# Fitting an antibody to a helix end on an FMN-binding domain

The site on this FMN-binding domain-containing protein poses a mixed chemical problem. A helix bearing opposite charges runs out into glycines, which offer little but backbone, and beside it lie strands with aliphatic side chains. An antibody Fv has to meet all three kinds of surface at once.

Target: MQVRVTLARGRLTAIAVLKGEHREGPSADALARLTKRALAAQNAKIDAVSGATYTSEGYRSSLQSALDRAGG

Starting Fv: VH: QVQLQQPGTELVNPGASLKMSCKTSGYTFTYSHMHWVKQTPGQGLEWIGAIYYRNGKTSYSQKFKGKATLTTDTSSSTAYMQLSSLTSEDSAVYYCARSKIRTMEYWGQGTSVTVSS VL: QIVLTQSPSSLAVSVGEKVTLSCKSSQSLFSEEFEINFLAWYQQKSGRSPKLLLHWASIRASGVPDRFTGSGSGTDFTLTISSVKAEDLAVYYCQQQDSRPYTFGGGTKLEIK

In silico complex, binder last:
């Protein structure tokens, strides 16, 4: 899974999933919920979505990698 | 408010090592970097390196590899820079500065280091 | 490493004048991943630490007056002070934060006539 983060005014404003065969259907709902949680938290330390453990783990790892790159 | 506290002056002998501190008051944010910057009248501002609080990973300018060592003590909210094998060329003001998303918004007041013979 | 060239090296102006300071980079500071130009501007008064004025080329830091504006992209950047005040006496530095080592420009000294 690969994500792109959008930064504005010193903060995280958007997260897009660029790679993931599960961007539609039940996985899309999990990704949307994870994105909402990550934007609220401004980090990757977010709760997994129940019933979507692999999706949640892939999302958190990919988001953490993108945030690490954003910090330089 | 975040404040970075550094010792004001250090007088040291050539060949010695010096470990200087940068203490954060307020809070230490896990997703931030501490940067170290050298300032001299002839060379202006030079980026020495940075340490990432989340994982302790360090990065150094090539000029300062082997000269500077960056560490943190998260329990005391303190970052450290050690300078080894001091010479007169190490006499400078050294700043710590903290960044979030590369922006170095908070700066210490600087430590003035004088290496005497 | 990326070289930043600031011009002029010094200038003197009267209170109320507009000034434009240049910072030119040896390579683009635009990050395609983040769509940000990673350039910052600092003000340093004598005997003081640098103070962040602008980051990401054009975003003012908290508490910075709106007479300070940043512009440019890629390799060419400017800091504009729309109406200089006596308190603006300082050296102004640019710094790139696109790739490590995060190099600084040589500075522009602003003096008041």
């Amino acid at each position: 899974m690969q994500v792109r983060v959008t930064l504005a005014r010193g903060r995280l404003t958007a997260i897009a999933v660029l790679k993931g065969e599960h961007r539609e259907g039940p996985s899309a709902d999990a990704l949307a919920r994870l994105t909402k949680r990550a934007l609220a938290a401004q980090n990757a330390k977010i709760d997994a979505v129940s019933g979507a453990t692999y999706t949640s783990e892939g999302y958190r790892s990919s988001l953490q990698s993108a945030l690490d790159r954003a910090g330089g | 408010q975040v404040q970075l506290q550094q010792p004001g002056t250090e007088l040291v002998n050539p060949g010695a090592s010096l470990k200087m501190s940068c203490k954060t008051s307020g809070y230490t944010f896990t997703y931030s970097h501490m940067h170290w910057v050298k300032q001299t009248p002839g060379q202006g501002l030079e980026w020495i390196g940075a340490i990432y609080y989340r994982n302790g990973k360090t990065s150094y300018s090539q000029k300062f590899k082997g000269k500077a060592t960056l560490t943190t003590d998260t329990s005391s909210s303190t970052a450290y820079m050690q300078l080894s094998s001091l010479t007169s060329e190490d006499s400078a003001v050294y700043y710590c500065a903290r960044s979030k998303i590369r922006t170095m918004e908070y700066w210490g007041q600087g430590t003035s280091v004088t290496v005497s013979s | 490493q990326i070289v930043l060239t600031q011009s002029p090296s010094s200038l003197a102006v009267s209170v109320g004048e507009k000034v434009t300071l240049s910072c030119k980079s040896s390579q683009s500071l635009f990050s395609e991943e983040f769509e940000i130009n990673f350039l910052a501007w600092y003000q340093q008064k004598s005997g003081r630490s640098p103070k962040l004025l602008l980051h990401w080329a054009s975003i003012r830091a908290s508490g910075v007056p709106d007479r300070f504006t940043g512009s440019g992209s890629g390799t060419d950047f400017t800091l504009t002070i729309s109406s200089v005040k006596a308190e603006d006496l300082a050296v102004y530095y640019c710094q790139q934060q696109d790739s490590r080592p995060y190099t600084f420009g040589g500075g522009t000294k602003l003096e008041i006539k």

All structures and outcomes here are computed, and none has been tested experimentally. Numbering is sequential along each chain. Antibody residues are marked HC (heavy chain) or LC (light chain), and unmarked residues are the target's. Each step is compared with the incumbent, the best design so far.

## 1. LC E33W+F34L+W56S+R100Q

LC Glu33 forms a salt bridge with Arg69, and LC Phe34 rests against Val5, Leu7, Arg69 and Ala70. LC Trp56 covers Leu7 through Gly10, while LC Arg100 hydrogen-bonds to the Gly72 backbone. With these replacements in place, predicted engagement is far worse than for the starting design. No reliable pose emerges, so the loss cannot be traced to any one replacement.

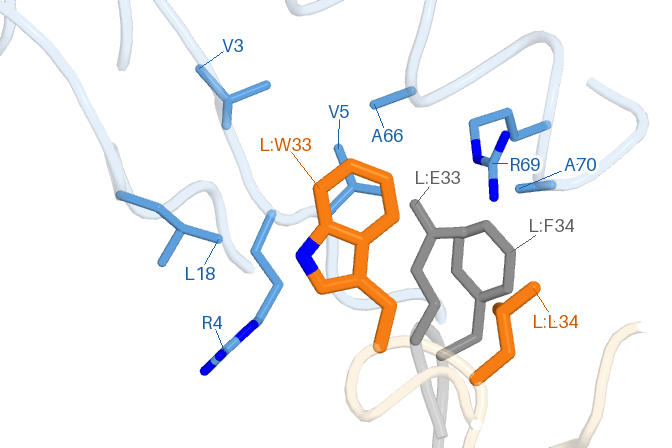
LC F34L+E33W near Val5, Arg69 and Ala70, with old side chains gray, new ones orange and target residues blue. The close-ups each come from a single predicted structure, whose polar contacts are dashed; some don't hold up in repeat predictions, and the text doesn't count them.

## 2. HC I101L

HC Ile101, in CDR-H3, lies against Leu7 and Gly10. The replacement gives a better predicted binder, which becomes the incumbent. Leucine keeps Leu7 and exchanges Gly10 for Arg11 and Ala70. Moving the branch one carbon outward probably helps it span strand and helix.

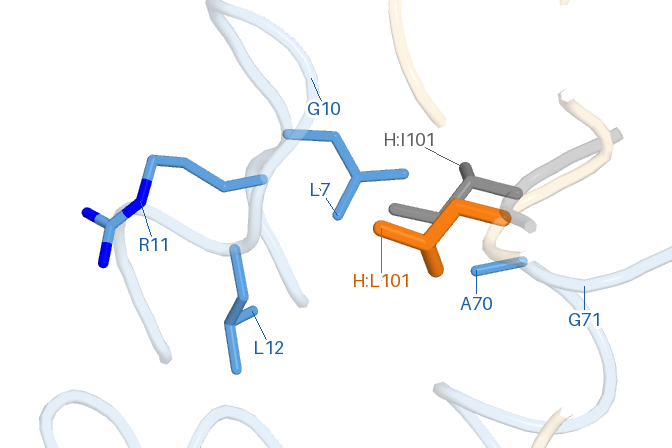
HC I101L among Leu7, Gly10, Arg11 and Ala70.

## 3. HC Y31F

In the incumbent, HC Tyr31 of CDR-H1 touches Asn43, Lys45 and Gln64. Removing its hydroxyl appears neutral in the prediction and is not carried forward. Phenylalanine retains only Asn43, while HC Thr30 gains a hydrogen bond to Lys45, which may compensate.

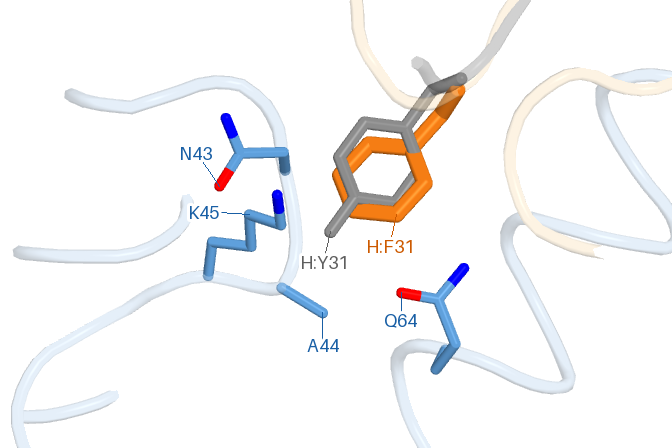
HC Y31F beside Asn43, Lys45 and Gln64.

## 4. HC Y31M + LC I36V

HC Tyr31 again starts against Asn43, Lys45 and Gln64, and LC Ile36 meets Leu7. The predicted effect on engagement is an improvement, and both replacements are kept. HC Met31 touches Asn43 and reaches Leu67, while LC Val36 stays on Leu7. A flexible, nonpolar chain finding the helix leucine is a plausible explanation, though neither replacement is tested alone.

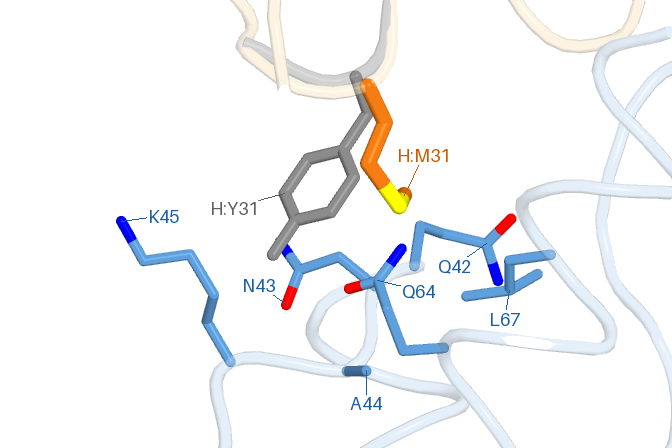
HC Y31M near Asn43, Gln64 and Leu67.

## 5. HC L101Y + LC I59T

HC Leu101 contacts Leu7, Arg11 and Ala70, and LC Ile59 leans on Arg9. With this pair in place, the target is predicted to be engaged about as well as by the incumbent, which stays. HC Tyr101 adds Leu67, but LC Thr59 lets go of Arg9. The changes could cancel, or each could matter little.

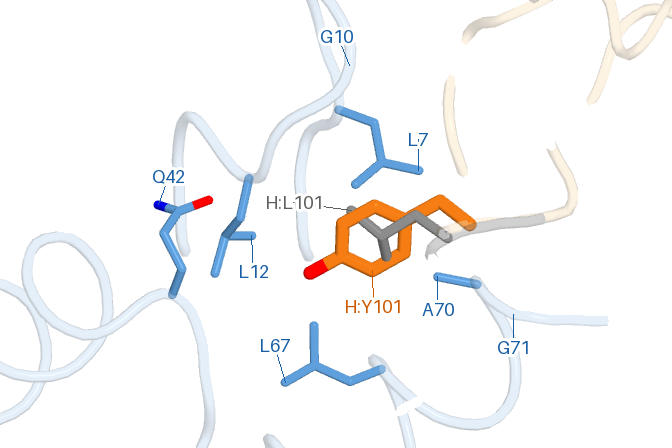
HC L101Y near Leu7, Leu67 and Ala70.

## 6. HC Y52W

HC Tyr52, in CDR-H2, both packs against Asp68 and hydrogen-bonds to it. Tryptophan makes a worse predicted binder and is dropped. The packing survives and HC Thr30 picks up Lys45, but the hydrogen bond disappears. The indole presumably cannot put its donor where the tyrosine hydroxyl meets the carboxylate.

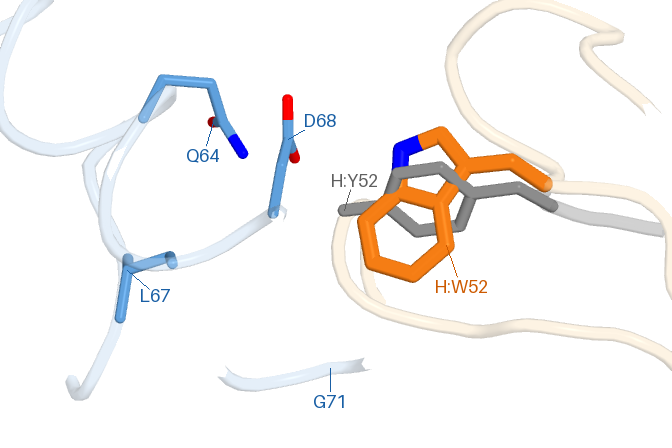
HC Y52W beside Gln64 and Asp68.

## 7. HC R54Y + LC R100S

HC Arg54 lies along Gln64 and forms a salt bridge with Asp68, while LC Arg100 bonds to the Gly72 backbone. In the model, the pair appears to compromise binding, so the incumbent holds. HC Tyr54 keeps only Gln64. LC Ser100 has no lasting contact, though LC Tyr102 takes over the bond to Gly72. That makes the lost salt bridge the likelier cause, without proving it.

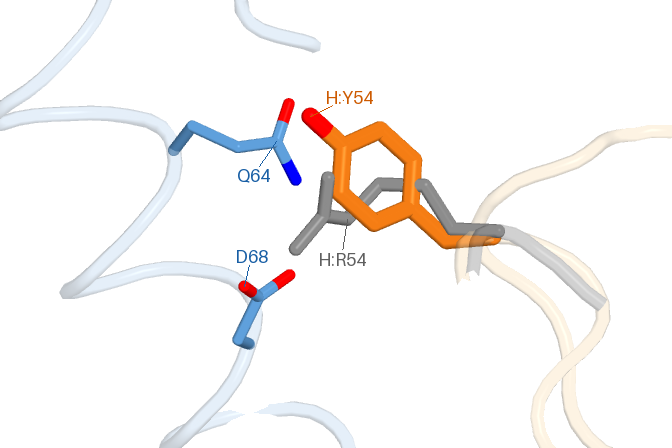
HC R54Y beside Gln64 and Asp68.

## 8. HC L101Y

Here only HC Leu101 changes, starting from its contacts with Leu7, Arg11 and Ala70. Computed engagement is comparable to the incumbent's, and leucine stays. The ring touches Leu7, Gly10, Leu67 and Ala70, but LC Phe34 loses Leu7, so the extra bulk seems to redistribute packing without net gain. By comparison, LC I59T probably mattered little in step 5.

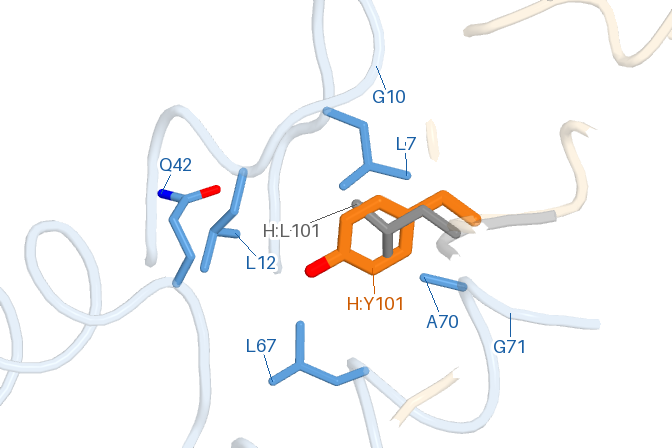
HC L101Y among Leu7, Gly10, Leu67 and Ala70.

## 9. HC Y52P

HC Tyr52 supplies its ring and hydroxyl to Asp68. With proline in its place, predicted engagement is far worse than the incumbent's. HC Pro52 makes no stable contact, HC Arg54 loses Gln64 and Asp68, and HC His33 stops packing against Gly71. Damage this widespread suggests that proline distorts the loop or removes support for its neighbors.

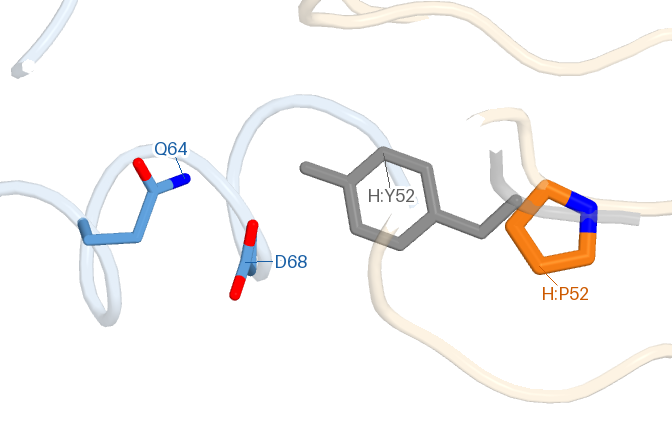
HC Y52P near Gln64 and Asp68.

## 10. LC E33P

LC Glu33, in CDR-L1, pairs with Arg69. Proline gives a worse predicted binder and is not kept. It only grazes Val5, and the salt bridge is gone. The missing charge is the simplest explanation, although proline may also strain the loop.

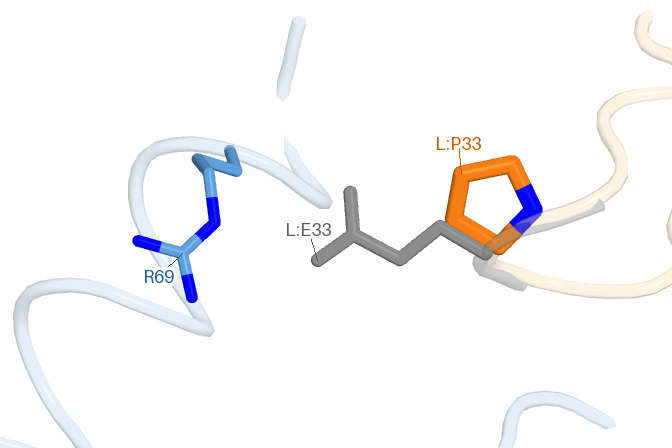
LC E33P near Arg69.

## 11. HC L101Y + LC E35D+V36I+Y102N

HC Leu101 sits against Leu7, Arg11 and Ala70, and LC Val36 against Leu7. LC Glu35 has no persistent contact, and LC Tyr102 just brushes Gly71 and Gly72. Together the replacements appear to boost predicted binding, and all pass into the new incumbent.

HC Tyr101 now spans Leu7, Gly10, Arg11, Leu67 and Ala70. The light chain actually touches less: LC Asp35 and LC Asn102 have no stable partners, LC Ile36 only skims Leu7, LC Phe34 leaves Leu7, and LC Ile59 leaves Arg9. Since HC L101Y alone was neutral, the light-chain replacements presumably contribute, but the contacts do not show how.

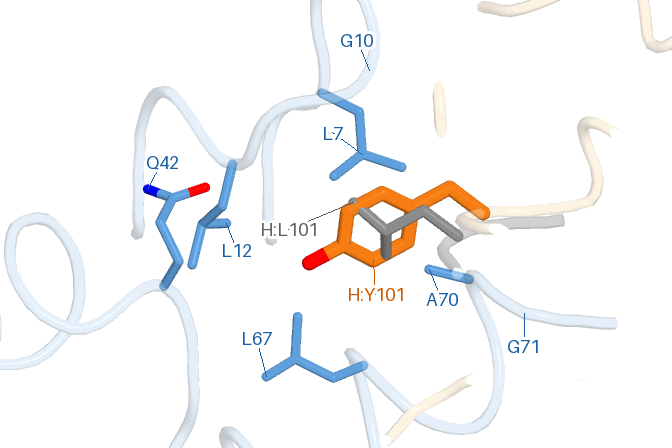
HC L101Y with Leu7, Gly10, Leu67 and Ala70.

## 12. HC M31Y+H33F+Y52N+Y101A

HC Met31 touches Asn43 and Leu67, HC His33 bonds to the Gly71 backbone, HC Tyr52 bonds to Asp68, and HC Tyr101 bridges strand and helix. Predicted engagement falls far below the incumbent's, with no dependable pose. Phenylalanine cannot make histidine's hydrogen bond and alanine cannot fill tyrosine's space, but their separate costs are unknown.

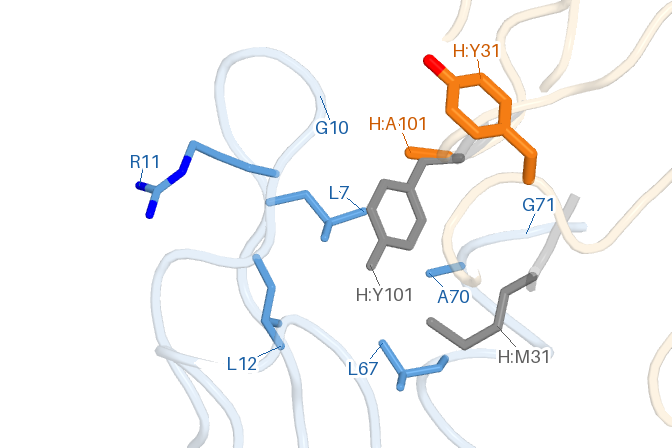
HC Y101A+M31Y near Leu7, Leu67 and Ala70.

## 13. HC H33Q+R102M

HC His33 holds Gly71, while HC Arg102 hydrogen-bonds to the backbone of Arg69 and Ala70 and lies over Gly71 and Gly72. With both replaced, the target is predicted to be engaged far worse, and the pose is uncertain. A helix end exposes carbonyls that suit arginine's donors. Methionine has none, which may explain part of the loss.

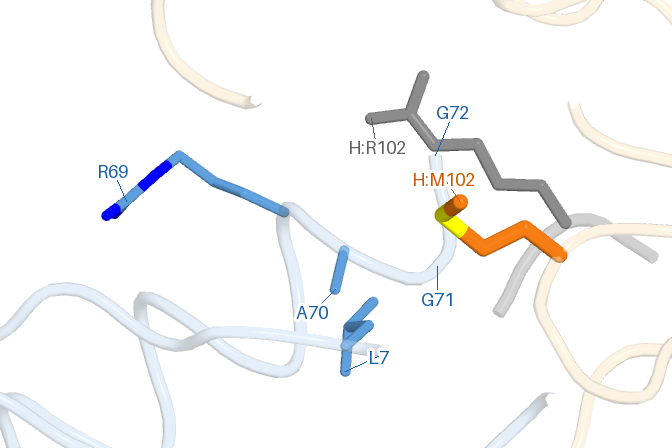
HC R102M, laid onto the earlier design's pose, near Arg69, Ala70, Gly71 and Gly72.

## 14. HC F29H+R102Y

HC Phe29 only just reaches Gln42, whereas HC Arg102 caps the helix end. This is a far worse predicted binder, again without a trustworthy pose. Tyrosine probably cannot reproduce arginine's bonding, though replacing HC Phe29 could also disturb the packing of CDR-H1.

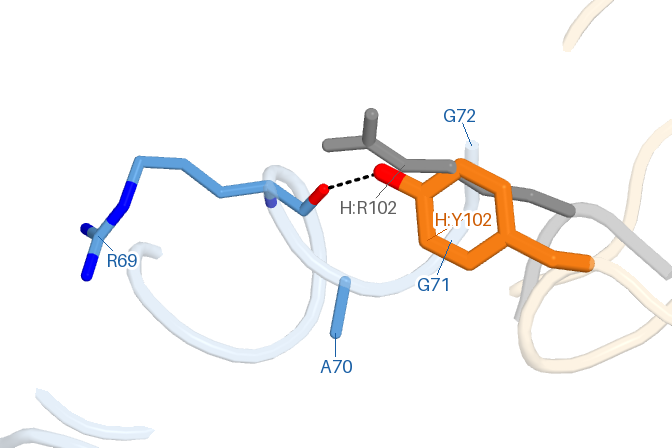
HC R102Y beside Arg69, Ala70, Gly71 and Gly72.

## 15. HC Y52W + LC E33N

HC Tyr52 bonds to Asp68. LC Glu33 pairs with Arg69 and, in this incumbent, makes a backbone hydrogen bond to Arg4. The combination appears to compromise predicted binding severely, leaving no credible pose. HC Y52W was already unfavorable alone, and removing the charge opposite Arg69 likely compounds it.

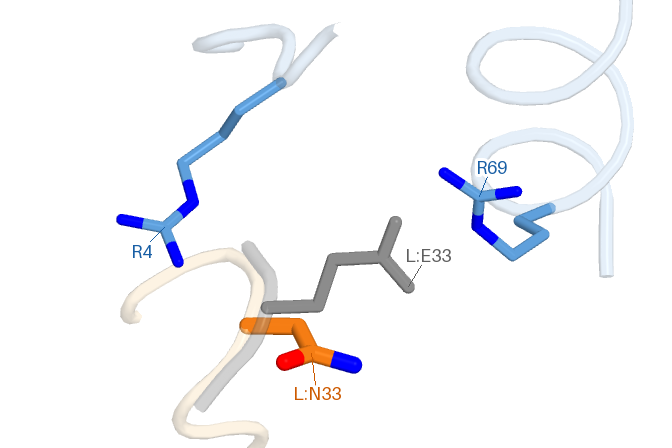
LC E33N near Arg4 and Arg69.

## 16. HC R54H+K100I + LC E32R+F34G

HC Arg54 pairs with Asp68, and HC Lys100 bonds to the Gly10 backbone. LC Glu32 grazes Arg4, and LC Phe34 covers Val5, Arg69 and Ala70. The predicted effect is a large drop in engagement, with no settled pose. Lost polar partners, a missing ring and a positive charge near Arg4 could all contribute.

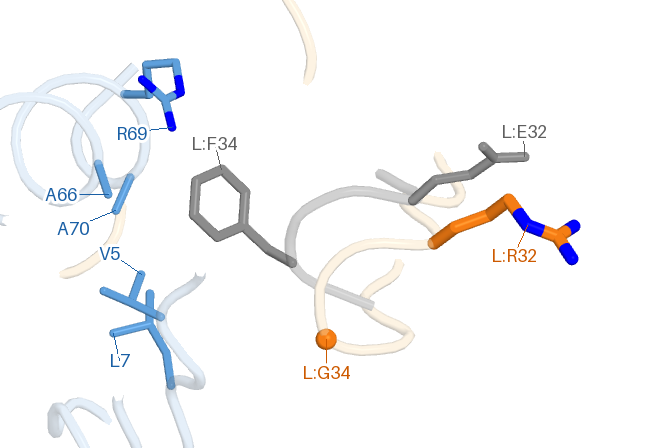
LC F34G+E32R, laid onto the earlier design's pose, near Val5, Arg69 and Ala70.

## 17. HC F29N+Y52D+Y101W + LC E33G

HC Phe29 brushes Gln42, HC Tyr52 bonds to Asp68, HC Tyr101 lies between Leu7 and Leu67, and LC Glu33 holds Arg4 and Arg69. With these replacements, predicted engagement is far worse and the pose unresolved. Aspartate would face a like charge at Asp68, and glycine cannot pair with Arg69, so little can be concluded about HC Trp101 itself.

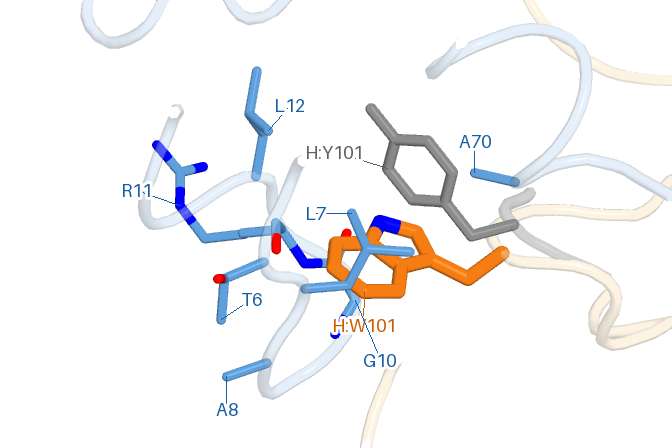
HC Y101W, laid onto the earlier design's pose, near Leu7, Gly10, Arg11 and Ala70.

## What this target wants

The best design is that of step 11, predicted to bind far better than the start, with a confidently modelled interface. Its net changes are HC Y31M+I101Y and LC E35D+Y102N.

Final Fv: VH: QVQLQQPGTELVNPGASLKMSCKTSGYTFTMSHMHWVKQTPGQGLEWIGAIYYRNGKTSYSQKFKGKATLTTDTSSSTAYMQLSSLTSEDSAVYYCARSKYRTMEYWGQGTSVTVSS VL: QIVLTQSPSSLAVSVGEKVTLSCKSSQSLFSEEFDINFLAWYQQKSGRSPKLLLHWASIRASGVPDRFTGSGSGTDFTLTISSVKAEDLAVYYCQQQDSRPNTFGGGTKLEIK

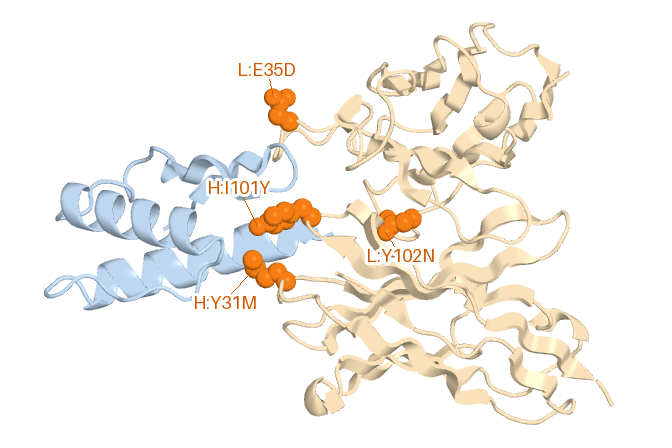
The final complex, with the target pale blue, the Fv pale orange and side chains that differ from the start as orange spheres.

The predictions favor complementary partners for the helix charges: HC Tyr52 and HC Arg54 at Asp68, and LC Glu33 at Arg69. They also favor keeping the backbone hydrogen bonds, from HC Arg102 and HC His33 at the helix end and HC Lys100 at Gly10. Of these positions, only HC 52 and LC 33 were changed alone, so the others rest on contacts and combined replacements.

The room for predicted gain seems to lie in packing around Leu7, Leu67 and Ala70. HC 101 prefers leucine to isoleucine and accommodates tyrosine, while the best design has a flexible methionine at HC 31. The aromatic rings of LC Phe34 and LC Trp56 cover the neighboring strand surface.

The predictions argue against tryptophan or proline at HC 52, proline at LC 33, and removing several polar anchors together. Extra contact alone is no guarantee of a predicted gain.